A helical minibinder against a glutathione peroxidase

The starting design is an 85-residue minibinder that lays two helices against a glutathione peroxidase from Alphaproteobacteria, on a surface made mostly of loops. All structures and binding outcomes here come from computation, and none has been measured.

Target sequence: MFTALNTSSSMSAEDLYDLSFNSIDGSQIYLSDFKDKTIVIVNTASFCGFTRQFSGLQNIWEKYKKDGLVVIGIPSNDFNQEAKTNAEVKEFCEINFDVDFVLSETSNVRGQNAHPLFKFLFNNLGPRSVPKWNFYKYIIDKHGVPVNYYSSVTGPESEKFIIAIENELYS

Starting binder sequence: DLEEEMEELERNYERYARENEMFKQERLRQAQAAMQQQGGQNPAAQQGYEQMIQRIREMREQDQEMLEKIYEEEMEELEERLAQQ

From the binder's first helix, Y16 rests on target F50, V153 and G155, and F23 on G49. The second helix supplies most of the contacts: M59 lies against target F47 and Q81, M66 against K132 and W133, and L67 against F50 and V153. Among them, binder D63 hydrogen-bonds to target Q81, W133 and the backbone of G49. Each mutant below makes one change to the running best, initially this design.

The first change is E74Y, in the second helix, where the glutamate hydrogen-bonds to target S151. The model suggests that it strongly disfavors complex formation. The tyrosine bonds to target K160 instead, and binder F23 leaves G49. A new salt bridge from binder E5 to K160 apparently cannot make up for these losses.

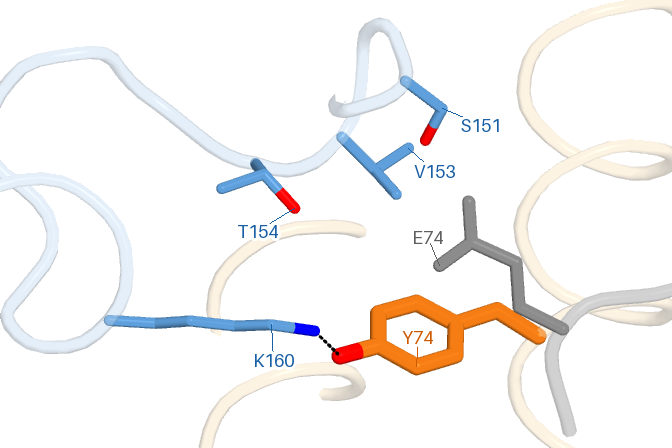
E74Y near target S151, V153, T154 and K160, with the old side chain gray, the new one orange and target residues blue. Here and below, any dashes link polar atoms that lie close in one sampled model; the discussion ignores those that don't recur across predictions.

R55A removes a second-helix arginine that hydrogen-bonds to the backbone of target N80. Predicted binding is down relative to the running best. Alanine makes no lasting contact, and having neither the reach nor a side-chain donor, it probably just forfeits that bond.

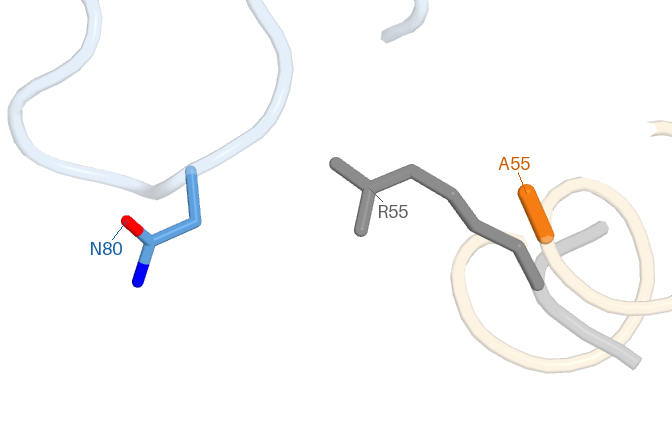
R55A beside target N80.

N20D, in the first helix, replaces an asparagine that only grazes target G49. This change is expected to lower affinity. The aspartate sits against G49 and F50, and binder F23 gains target R52, while M66 loses K132. Pressing a charge against a nonpolar patch may cost more than the closer fit returns.

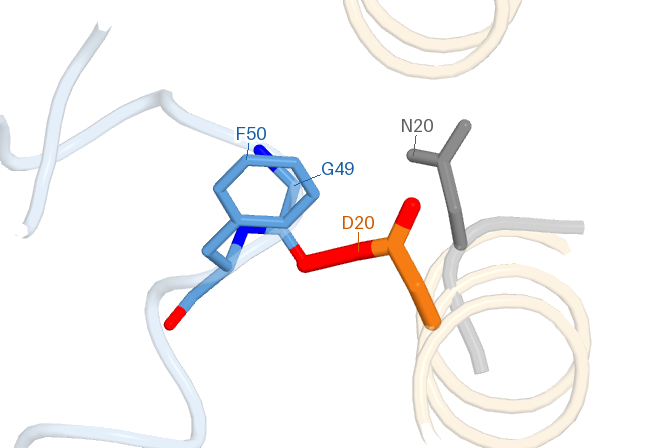
N20D with target G49 and F50.

I70L alters a second-helix residue that leans on target V153. Once it is introduced, the modelled interaction strengthens. Leucine keeps V153 and adds target K132 and S151, while binder E8 gains a hydrogen bond to the backbone of K160. Moving the branch away from the backbone plausibly lets the side chain fit this surface better. The mutant becomes the running best.

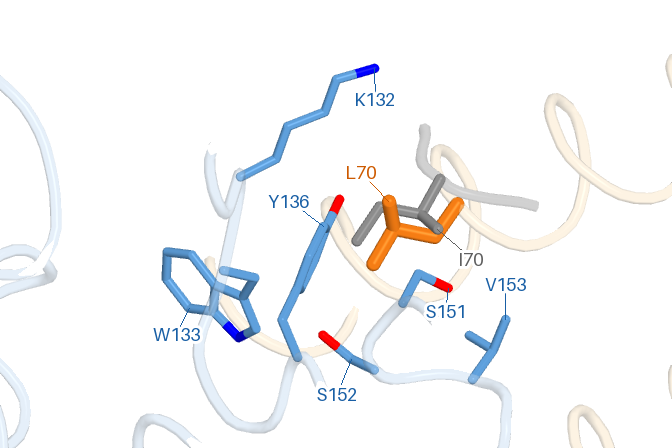
I70L among target K132, W133, Y136, S151, S152 and V153.

E74T returns to the glutamate that bonds to target S151. Against the running best, this variant loses heavily on predicted affinity. Threonine merely brushes S151 and V153, binder L70 slips off V153, and the E8 bond disappears. A large and a small replacement have now both lost the S151 bond, suggesting that glutamate's length and hydrogen-bonding tip matter here.

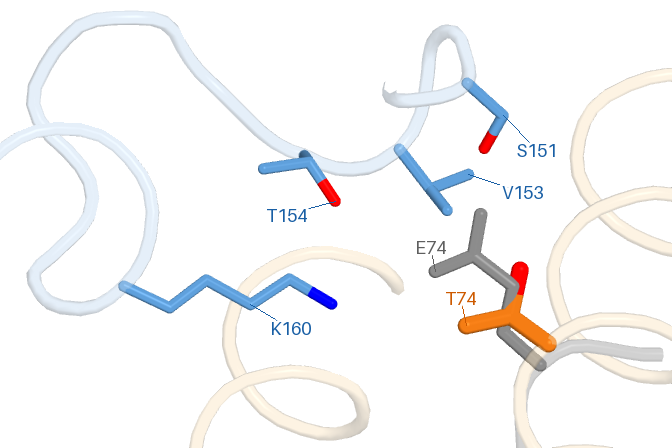
E74T near target S151, V153, T154 and K160.

L67D changes the second-helix leucine that lies across target F50 and V153. It renders the binder far less sticky in the prediction. No reliable bound arrangement emerges, so there are no new contacts to read, but burying a carboxylate between two hydrophobic side chains should be costly.

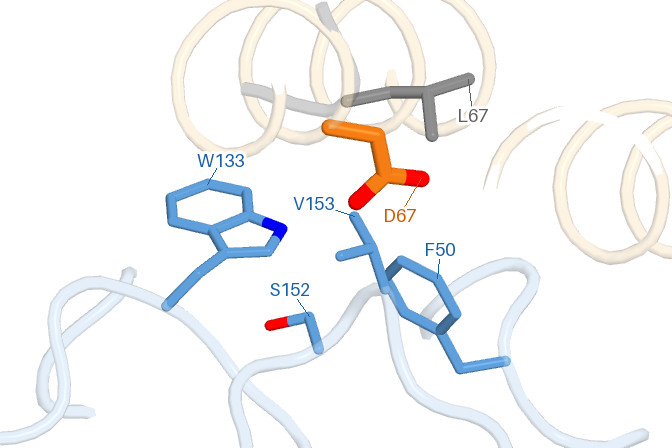
L67D with target F50, W133, S152 and V153.

L67R puts a long, positive side chain in place of that same leucine on F50 and V153. The computation suggests that it greatly disfavors complex formation. Arginine keeps F50 but loses V153, as do binder N12 and Y16, despite new contacts from N20 and F23. With both charges faring badly, the position seems to need a hydrophobic residue.

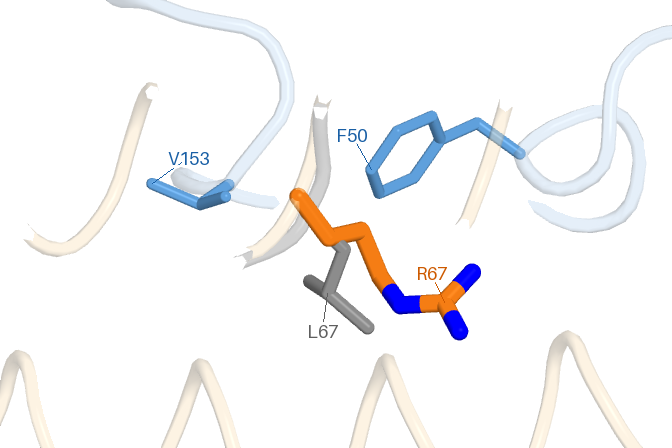
L67R against target F50 and V153.

A17S changes a first-helix alanine with no persistent target contact. Computed binding is essentially flat. Serine makes no such contact either, so its hydroxyl presumably has little to offer the interface. The running best keeps alanine.

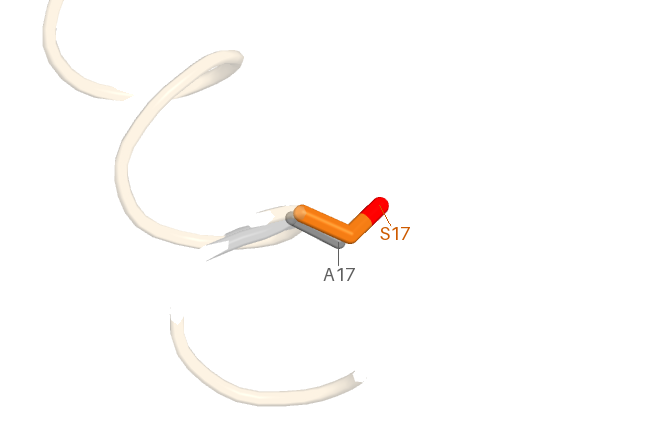
A17S, with no target residue near enough to draw.

K24Q replaces a first-helix lysine that has no regular partner on the target. It is expected to raise affinity. The glutamine hydrogen-bonds to the backbone of target F47, binder N20 settles on F50, and F23 gains T51 and F92. A neutral amide suits exposed loop backbone, and this bond may draw the neighboring helix turns closer. Q24 joins L70 in the running best.

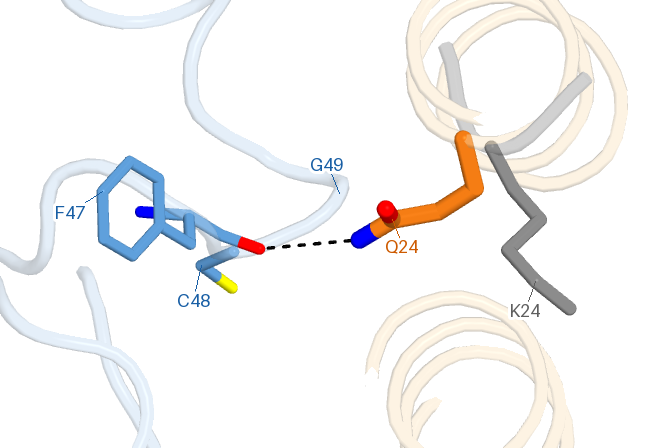
K24Q beside target F47, C48 and G49.

E26G removes a first-helix side chain that stays clear of the target. With it in place, the predicted interaction persists about unaltered. Glycine also stays clear, though binder Y16 gains a bond to the backbone of target G155. Glycine usually destabilizes helices, but no net cost shows here. The change is not kept.

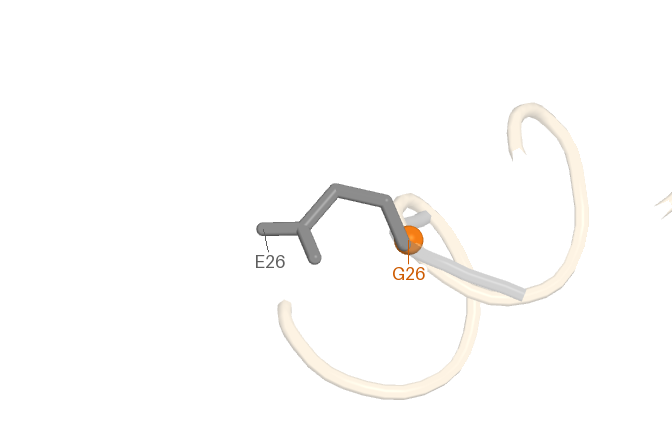
E26G, with no target residue within drawing range.

M59H changes the second-helix methionine resting on target F47 and Q81. The variant roughly ties with the running best on predicted affinity. Histidine preserves both contacts and bonds to the backbone of N80, while binder Q62 gains bonds to target Q81 and the F79 backbone. These may only repay the cost of stripping water from polar groups. Methionine stays.

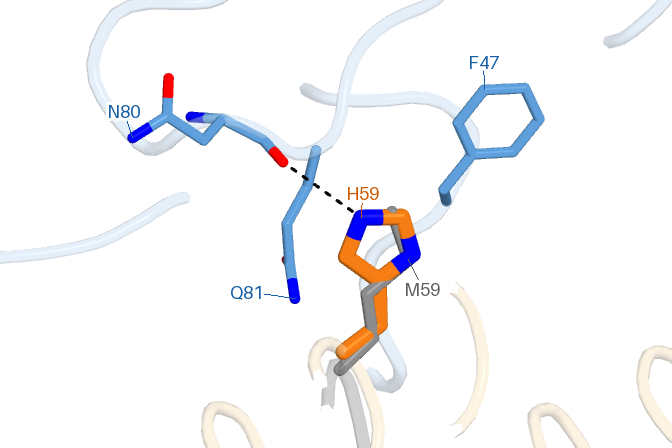
M59H with target F47, N80 and Q81.

E5D shortens a glutamate early in the first helix that only skims target K160. In the model, it leaves the binder about as sticky as before. Aspartate loses that faint contact, which probably contributed little, and the running best is unchanged.

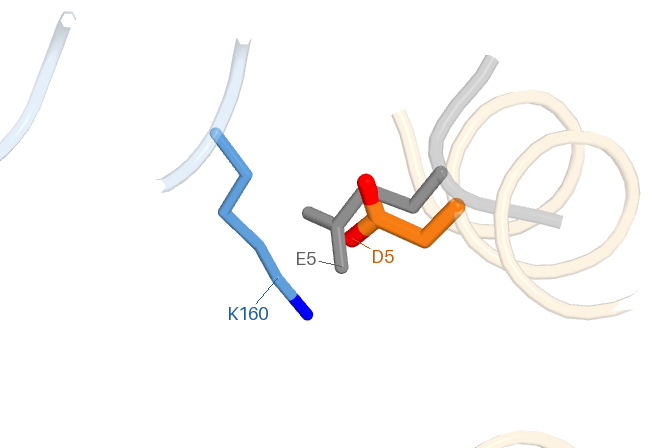
E5D near target K160.

L70P replaces the leucine that, in the running best, touches target K132, Y136 and V153. The prediction is that it favors complex formation. Proline rests on S151 alone; binder D63 gains F50 and a bond to W133, and L67 gains V153. Meanwhile binder E73 loses its salt bridge to K132, and F23 leaves T51 and F92. Proline tends to bend a helix, which might reseat the preceding turns, but the contacts do not clearly explain the gain. P70 is carried forward.

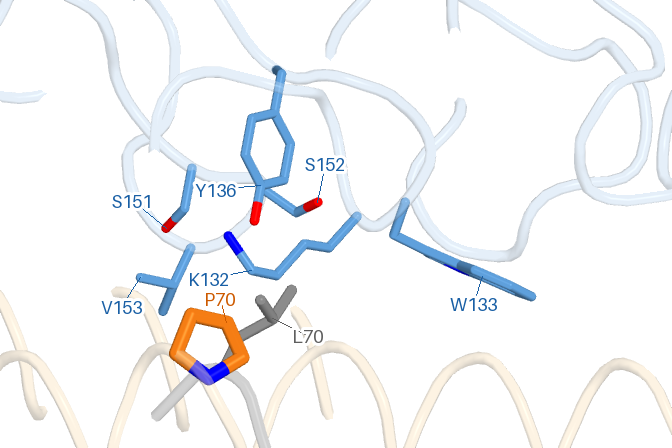
L70P among target K132, W133, Y136, S151, S152 and V153.

E77D shortens a second-helix glutamate that paired with target R128 at the start but now has no stable partner. Predicted binding stays about level. Aspartate finds no partner either, so there is probably little to gain or lose, and glutamate is retained.

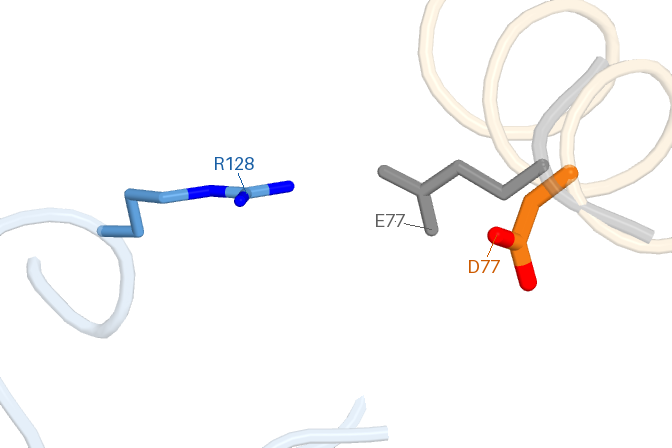
E77D near target R128.

Y13W enlarges a first-helix tyrosine that lightly touches target V153. It is expected to lower affinity sharply. Tryptophan only grazes F50, and binder N20 loses its contact there. The larger ring may disturb how the helices sit, though such small contact changes hardly account for the size of the drop.

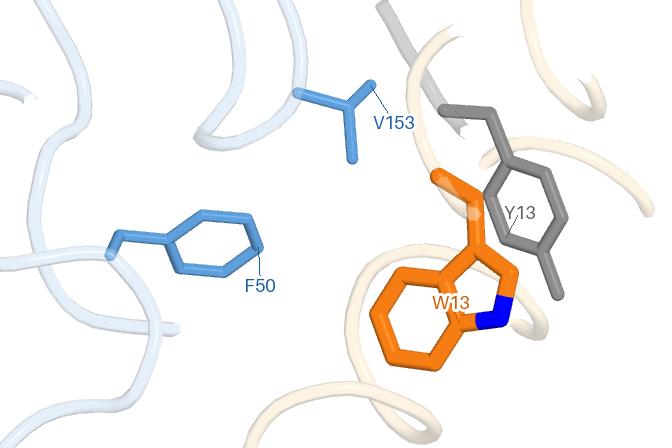
Y13W with target F50 and V153.

The best design overall carries K24Q and I70P, the latter reached by way of leucine. Its modelled interface is confident, and it is predicted to bind far better than the start.

Final binder sequence: DLEEEMEELERNYERYARENEMFQQERLRQAQAAMQQQGGQNPAAQQGYEQMIQRIREMREQDQEMLEKPYEEEMEELEERLAQQ

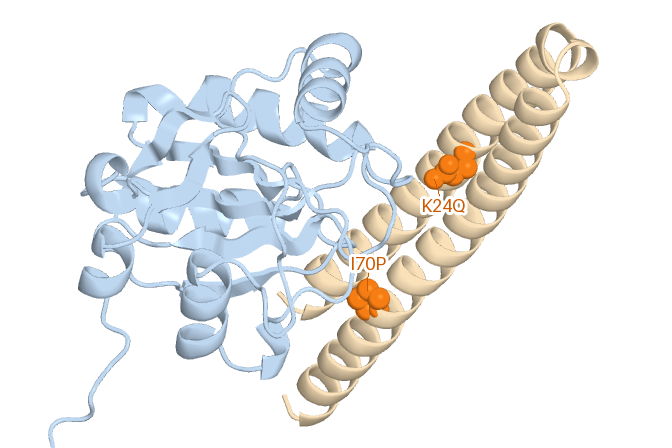
The final complex, with the target pale blue, the binder pale orange and the side chains that differ from the start as orange spheres.

The predictions favor a binder that covers target F50 and V153 with hydrophobic side chains, here L67 and Y16, and surrounds that patch with hydrogen bonds. Glutamate is preferred at binder position 74 for target S151, and glutamine at 24 for the F47 backbone. Arginine beats alanine at 55, although its N80 bond is not evident in the final complex. D63 and M66 engage target W133 but were never varied. Position 59 accepts methionine or histidine, and position 70 favors proline over leucine over isoleucine, a preference that may be peculiar to this scaffold. Positions 5, 17, 26 and 77 tolerate the changes tried. The things to avoid are a charge at 67, aspartate at 20, tryptophan at 13, and replacements at 74 that give up the bond to S151.